A nanobody against a bacterial high-potential iron-sulfur protein

The target is a high-potential iron-sulfur protein from Bacteria, and the sequence used may be one domain of it.

Target sequence: MTDETSRRNVLRAGLGMLAGALIPARALAQQKIAQKLVQYQEKPKGPQECDNCLHFVPPASCKMVDGKINPKGWCQLYAPKPKS

Starting nanobody, numbered sequentially along the chain: QVQLQESGGGLVQAGGSLRLSCAASGGVSSILLAAWFRQAPGKAREFAAGILGSEGYTDYEDSVKGRFTISRDNAKNTMYLQMNSLKPEDTAVYYCAAVTRTYDYYYGGYVHEMYWGKGTQVTVSS

Predicted complex (target, then binder):
Amino acid sequence: MTDETSRRNVLRAGLGMLAGALIPARALAQQKIAQKLVQYQEKPKGPQECDNCLHFVPPASCKMVDGKINPKGWCQLYAPKPKS
Amino acid sequence: QVQLQESGGGLVQAGGSLRLSCAASGGVSSILLAAWFRQAPGKAREFAAGILGSEGYTDYEDSVKGRFTISRDNAKNTMYLQMNSLKPEDTAVYYCAAVTRTYDYYYGGYVHEMYWGKGTQVTVSS
């Protein structure tokens, strides 16, 4: 049970310093949040949409939310990509 | 780090009620949403109920709608699941989950993380 709560919080950049850790990444990736829970919608909310969200994985997926994702969609876990 | 601990599970007869609790500790001010998932024997873990903290929006899986009520007590950092009119099909391990949102200055943006409790067994007998 402790393995489910350990250091699974750095999906965006976890490959570097965590490469030597034996964390079961596959189990962590399969525990995505249901679209209903986060009020996913297939249209943007103002300027916010999945294709400009930190969690978006082209062409139609999300690192955090389960299922197929419309690039023009939105959900309550929206986070803007960092500025360059 | 957020830590989650469930309690309130047990054995109950069909038609009965239970209230589950999920106490949060650690970086609790960053919790954006909380949810209950459940895993019946031989099945995948599935969403049952959730509450989105900033707006108080709640959502439920269709099979529990009208019977289960999720709530939060922010002063105690505790989420509850009131389960009424329980059916044998509700038998499962119930997991508390929380999603945090924090700003990460190294990456220059927000990050979201999901934390899980250890689970509490609910068994509904006929």

Every structure and every effect on binding described here comes from a structure prediction model, not from a laboratory test.

The first candidate carries two mutations, Y to W at position 57 and H to L at position 112. Y57 sits in CDR2, the second of the nanobody's three binding loops, and rests against the target's Q39. H112, in the CDR3 loop, hydrogen-bonds to the target's H55 and also touches its M64 and L77. As long as both mutations are included, the binder is predicted to underperform the incumbent, which here is the starting design. The model gives no reliable placement for either new side chain. One likely factor is that leucine cannot form the hydrogen bond that histidine made, though the pair cannot be separated.

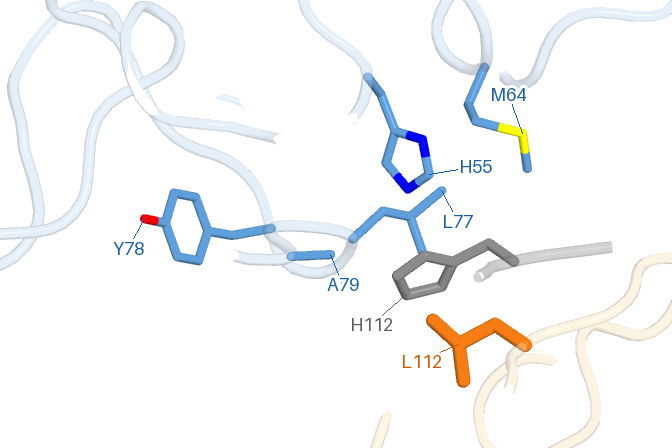
H to L at position 112, laid onto the earlier design's pose, near the target's H55, M64 and L77; the old side chain is gray, the new one orange and the target's residues blue. Each close-up shows one of several predicted models, with close polar atoms joined by dashes; the discussion ignores those that don't recur across predictions.

The second candidate combines L to K at position 32 with H to Y at position 112. L32, in CDR1, makes only slight contact with the target's Q76 and L77, while H112 has the contacts already described. I'd call this pair a predicted winner for binding the target, and it becomes the incumbent. K32 now lies firmly against Q76 and L77, and Y112 keeps H55, M64 and L77 in contact without the side-chain hydrogen bond. The binder also shifts on the target, and its D59 gains a salt bridge with the target's K36. Tyrosine's larger aromatic face probably helps, but the gain belongs to the pair.

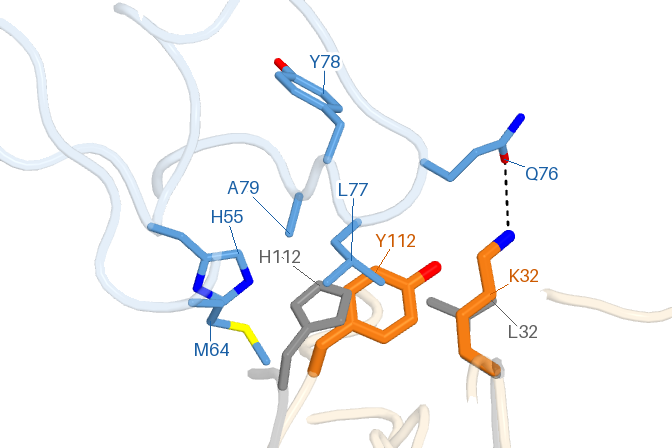
L to K at position 32 and H to Y at position 112, near the target's H55, M64, Q76 and L77.

Next comes a single mutation, K to N at position 32, where the lysine lies along the target's Q76 and L77. After this change, the predicted affinity for the target is lower, and the incumbent stays. N32 keeps only a faint contact with L77. Asparagine is much shorter than lysine, which probably explains the lost reach.

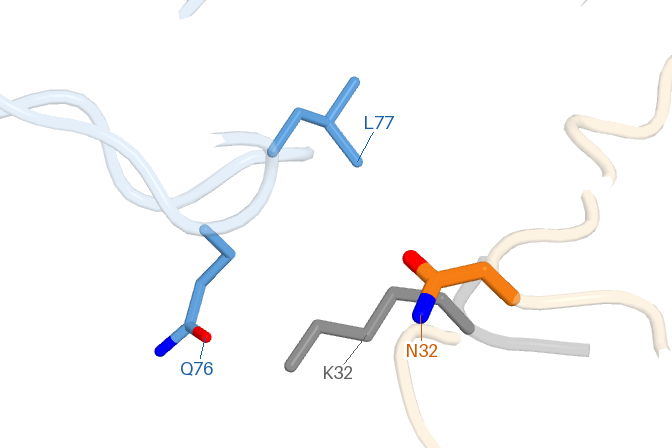
K to N at position 32, near the target's Q76 and L77.

The fourth candidate has L to E at position 52 and Y to H at position 112. L52, in CDR2, touches the target's Q39 and Q76; Y112 covers H55, M64 and L77. The pair is worth a look, because it is predicted to impair binding to the target severely. The incumbent is kept. Neither new side chain can be placed with confidence. A charged glutamate in place of a greasy leucine is a plausible part of the trouble, but the two effects are tangled.

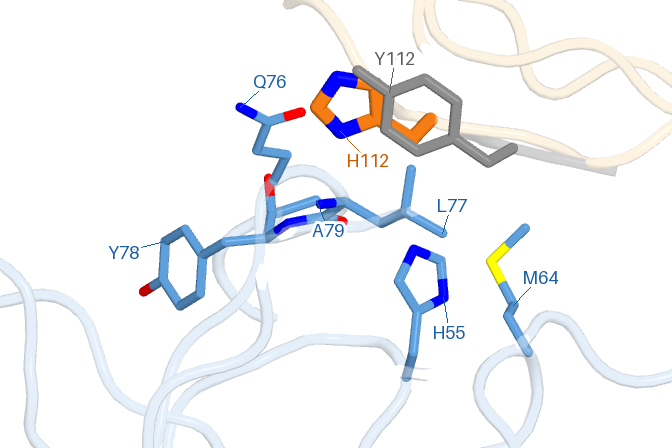
Y to H at position 112, near the target's H55, M64 and L77.

Position 52 changes again, from L to D, together with Y to S at position 110. L52 still touches Q39 and Q76 on the target, and Y110, in CDR3, grazes its A79. This variant's engagement with the target likely fades, according to the model, so the incumbent remains. Both new residues lack a dependable position. Aspartate, like glutamate, brings a charge where leucine offered a nonpolar surface, which may contribute.

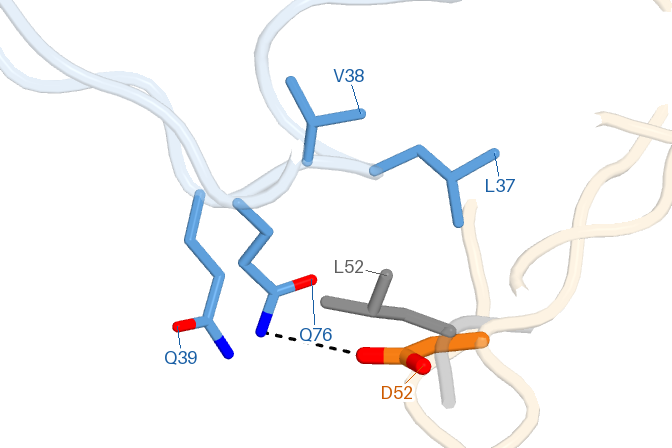
L to D at position 52, near the target's L37, V38, Q39 and Q76.

The sixth candidate pairs D to T at position 59 with Y to S at position 112. D59, in CDR2, forms a salt bridge with the target's K36, and Y112 touches H55, M64 and L77. What happens to predicted binding with these two mutations is that it goes down, and the incumbent holds. T59 still touches K36 and adds L37, but the salt bridge is gone. S112 hydrogen-bonds to H55 and reaches M64, yet loses L77. Serine's small size may leave part of this surface uncovered.

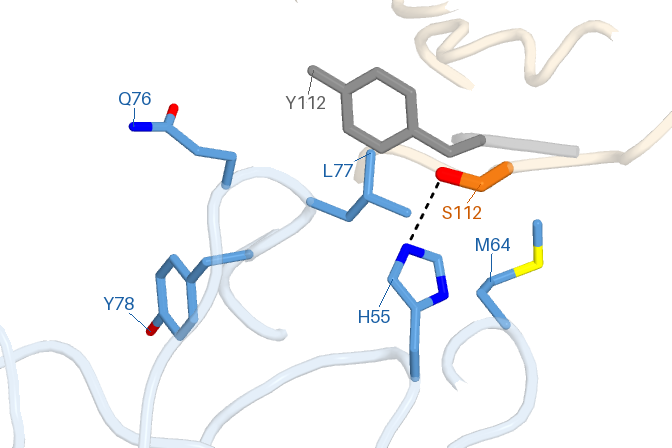
Y to S at position 112, near the target's H55, M64, Q76 and L77.

Now K becomes H at position 32 and Y becomes L at position 107. K32 lies on the target's Q76 and L77; Y107, in CDR3, touches L54 and P82. As long as both changes are present, the binder is expected to trail the incumbent, which is retained. H32 makes only light contact with Q76 and L77, L107 keeps P82 but not L54, and the binder shifts. Histidine is shorter than lysine, so lost reach is again a reasonable suspicion.

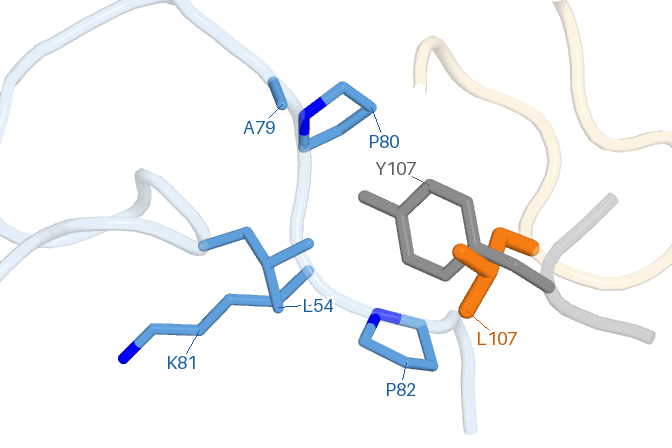
Y to L at position 107, near the target's L54, A79, P80 and P82.

The eighth candidate has one mutation, V to P at position 111 in CDR3, where the valine touches the target's L54. I'd call it a winner for predicted binding, and it is the new incumbent. P111 keeps the L54 contact. Its neighbor Y112 gains a hydrogen bond from its backbone to H55, while losing M64. Proline is rigid, so it may help to hold the loop in a favorable shape.

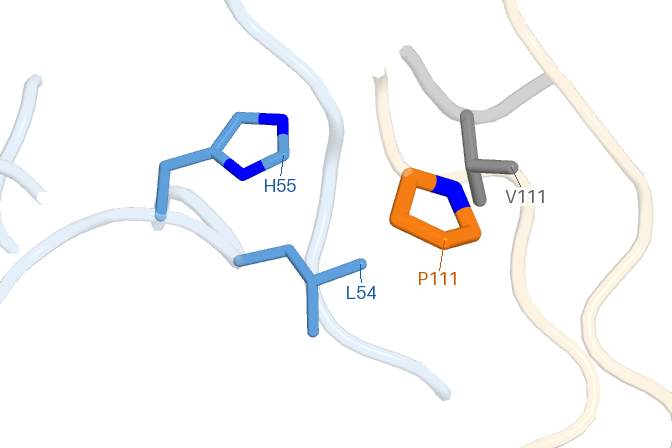
V to P at position 111, near the target's L54 and H55.

Next, L changes to N at position 52, where the leucine touches the target's V38, Q39 and Q76. After the mutation, the computed affinity for the target is about the same, and the incumbent is not replaced. N52 hydrogen-bonds to Q76 and to the backbone of L37. The binder shifts, and its L33 loses contact with L37. New polar contacts probably offset the lost nonpolar ones.

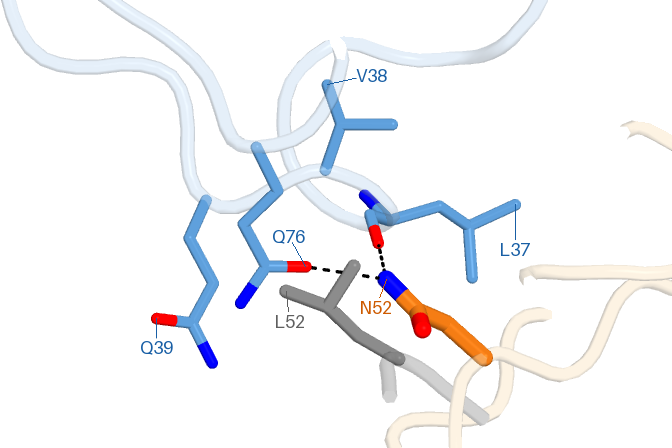
L to N at position 52, near the target's L37, V38, Q39 and Q76.

The tenth candidate joins L to I at position 33 with V to Y at position 99. L33, in CDR1, touches the target's I33 and L37; V99, in CDR3, touches M64 and L77. The pair is worth a look, because the model expects it to impair binding to the target heavily. The incumbent stands. Neither replacement has a trustworthy position. Tyrosine is far bulkier than valine and may not fit, but the contacts cannot settle which mutation matters.

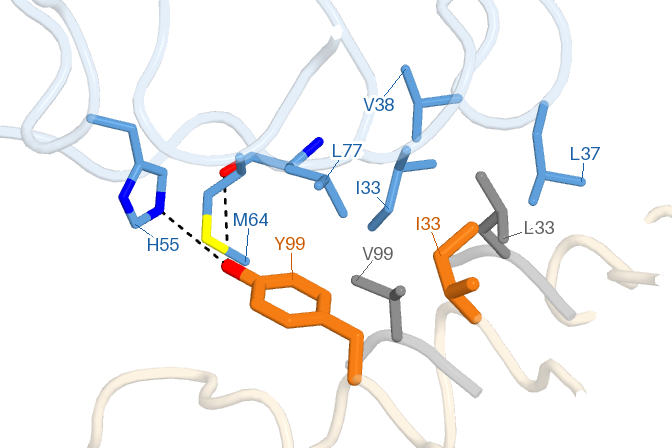
L to I at position 33 and V to Y at position 99, near the target's I33, L37, M64 and L77.

A single mutation follows, Y to R at position 57, where the tyrosine touches the target's K36 and L37. This variant's predicted engagement with the target likely fades, and the incumbent stays in place. R57 touches Q39 instead. Arginine and K36 are both positively charged, so repulsion is a likely reason for the loss.

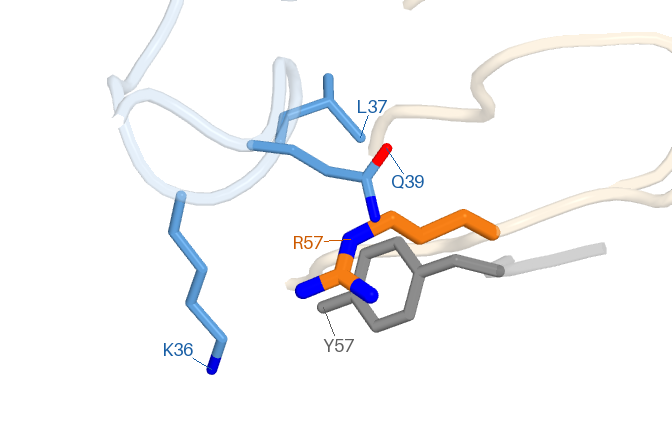
Y to R at position 57, near the target's K36, L37 and Q39.

Two CDR2 mutations come together next, L to W at position 52 and E to R at position 55. L52 touches the target's V38, Q39 and Q76, while E55 only skims Q76. What happens to modelled binding is that it goes down sharply, so the incumbent is unchanged. Neither new side chain is placed reliably. Tryptophan's bulk may be too much for the space leucine fills, though E55R could also contribute.

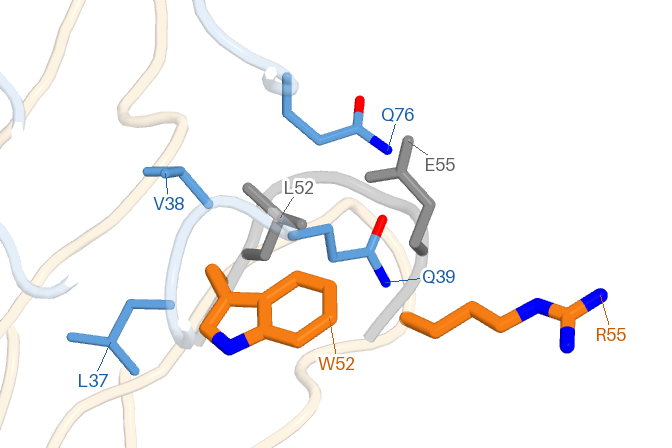
L to W at position 52 and E to R at position 55, near the target's L37, V38, Q39 and Q76.

The thirteenth candidate repeats L to N at position 52 and adds D to A at position 59. L52 has the contacts just described, and D59 holds its salt bridge with the target's K36. With both mutations included, the binder is predicted to track the incumbent closely, and the incumbent is kept. N52 again hydrogen-bonds to Q76 and the backbone of L37, while A59 touches L37. The salt bridge disappears without a visible predicted cost, perhaps because the new contacts with L37 make up for it.

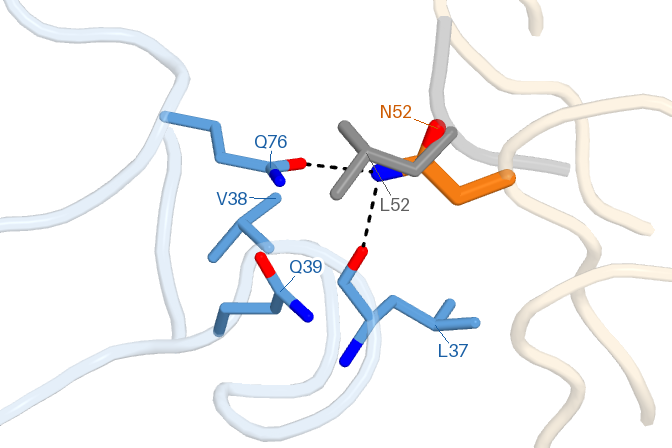
L to N at position 52, in the candidate that also carries D to A at position 59, near the target's L37, V38, Q39 and Q76.

Next are K to G at position 32 and Y to H at position 112. K32 now hydrogen-bonds to Q76, through both that residue's side chain and its backbone, and touches L77. Y112 touches H55 and L77, with its backbone bonded to H55. I'd call the pair a clear loser for predicted binding, and the incumbent remains. No confident placement emerges for either residue. Glycine has no side chain to replace lysine's contacts, which probably accounts for some of the drop.

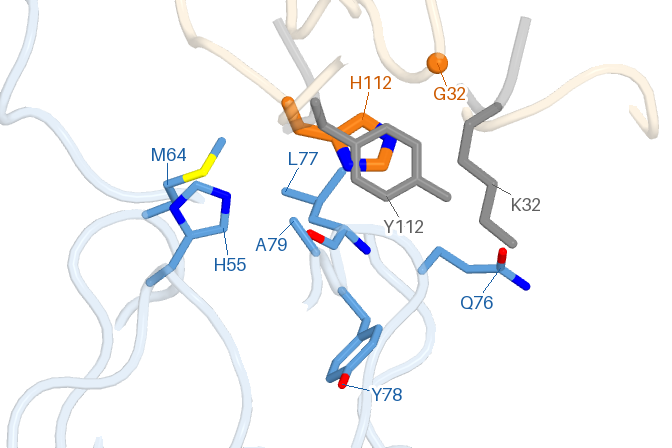
K to G at position 32 and Y to H at position 112, near the target's H55, M64, Q76 and L77.

The next pair is L to E at position 33 and G to S at position 50. L33 touches the target's I33 and L37, and G50, in CDR2, comes only marginally close to L37. After these mutations, the predicted affinity for the target is much lower, and the incumbent survives. Neither new residue settles reliably. A charged glutamate beside two nonpolar target residues is an unfavorable match, and likely a contributor.

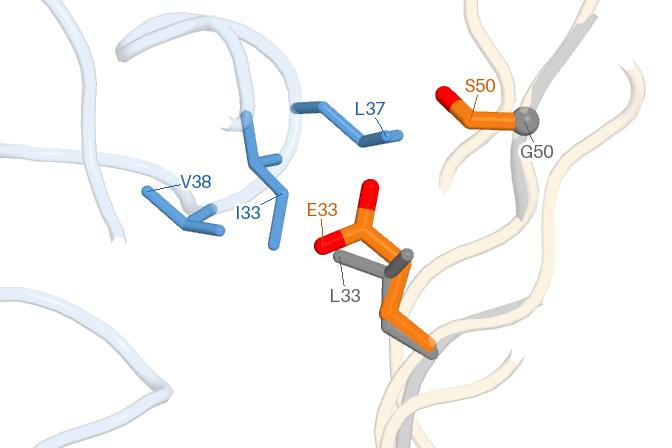
L to E at position 33 and G to S at position 50, laid onto the earlier design's pose, near the target's I33, L37 and V38.

Two CDR3 mutations follow, T to V at position 100 and Y to R at position 107. T100 has no steady contact with the target, and Y107 touches P82. The pair is worth a look, because it is predicted to improve binding to the target, and it becomes the incumbent. V100 still makes no steady contact, and R107 lies near K63, another positive charge. The contacts do not explain the gain.

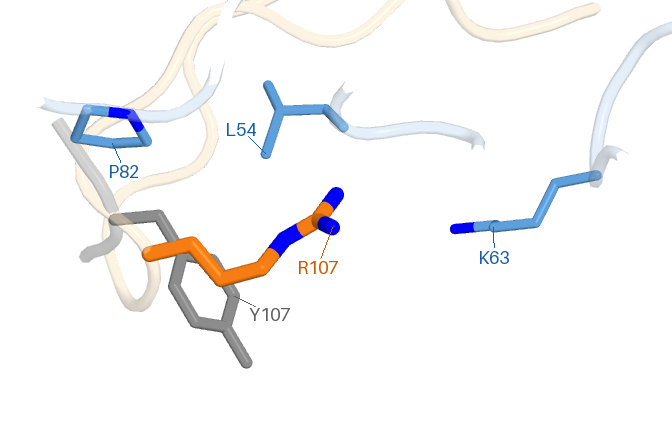
Y to R at position 107, near the target's L54, K63 and P82.

The seventeenth candidate has A to M at position 34 in CDR1 and G to V at position 109 in CDR3. A34 makes no steady contact, and G109 lightly meets the target's L54 and P82. This variant's engagement with the target likely intensifies, by the model's estimate, and it takes over as the incumbent. V109 now presses against L54 and P82, while M34 still makes no steady contact. In the framework, F37 gains K32 and I33 of the target, and A44 gains A27. Valine's added nonpolar surface probably helps, though M34 could also matter.

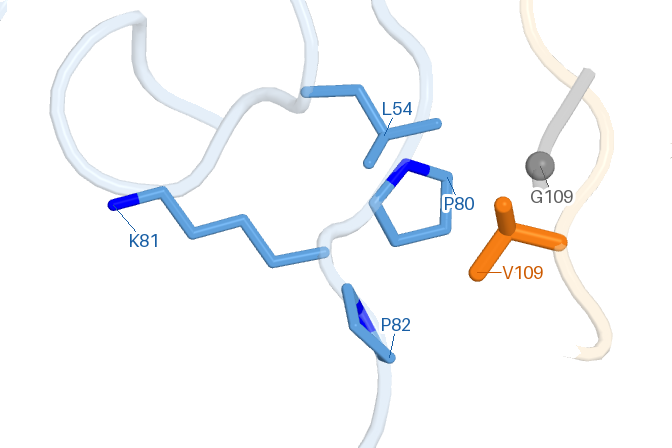
G to V at position 109, near the target's L54, P80 and P82.

Position 112 then changes alone, from Y to T. The tyrosine touches H55 and L77 and bonds to H55 through its backbone. What happens to predicted binding is that it goes down by a wide margin, and the incumbent holds. T112 keeps the backbone bond and adds side-chain hydrogen bonds to H55 and the backbone of L77. Even so, the binder's K32 loses much of its hold on Q76. Losing the aromatic ring probably costs more than the new hydrogen bonds return.

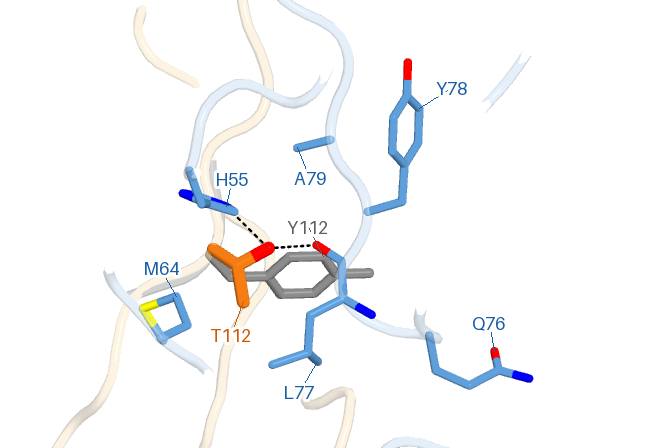
Y to T at position 112, near the target's H55, M64, Q76 and L77.

The nineteenth candidate changes the same residue from Y to D, starting from the same contacts. As long as this mutation is included, the binder is predicted to do worse than the incumbent, which stays. D112 keeps the backbone bond to H55 and touches H55 and M64, but not L77. The binder shifts, and K32 again loses part of its grip on Q76. Aspartate is smaller, charged and not aromatic, so it is probably a poor stand-in for tyrosine.

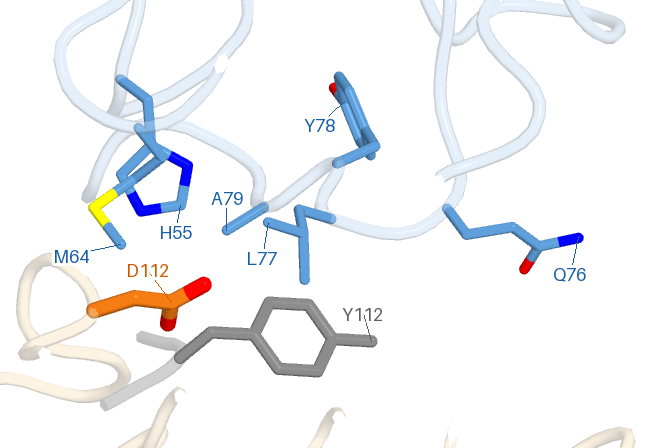
Y to D at position 112, near the target's H55, M64, Q76 and L77.

The overall best is therefore the seventeenth candidate, predicted to bind far better than the starting design: QVQLQESGGGLVQAGGSLRLSCAASGGVSSIKLMAWFRQAPGKAREFAAGILGSEGYTDYEDSVKGRFTISRDNAKNTMYLQMNSLKPEDTAVYYCAAVVRTYDYYRGVYPYEMYWGKGTQVTVSS

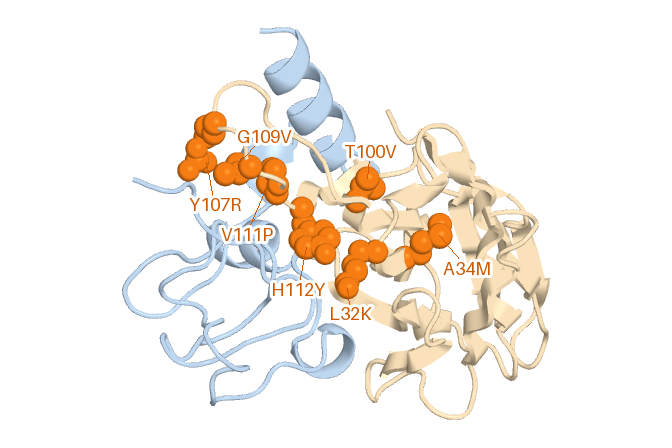
The whole final complex, with the target in pale blue, the binder in pale orange, and the side chains that differ from the start as orange spheres.

For this target, the predictions favor tyrosine at position 112, against H55 and L77. Threonine and aspartate each fail there alone, and the other replacements fall in pairs, so hydrogen bonding does not seem to make up for a lost aromatic ring. Position 32 favors lysine, long enough to reach Q76 and L77; asparagine alone is worse. Position 57 favors tyrosine over arginine, whose positive charge sits poorly near K36.

Position 52 accepts leucine or asparagine. Acids and tryptophan look unwise there, but were tried only alongside other mutations. Positions 33 and 99 seem to suit their modest nonpolar residues, facing I33, L37, M64 and L77, with the same caution. Near L54 and P82, proline at 111 is favored on its own evidence, and valine at 109 as part of a pair. The salt bridge from D59 to K36 appears dispensable, at least when N52 is present. The benefit of R107 with V100 remains unexplained, so it is a weak basis for a general rule.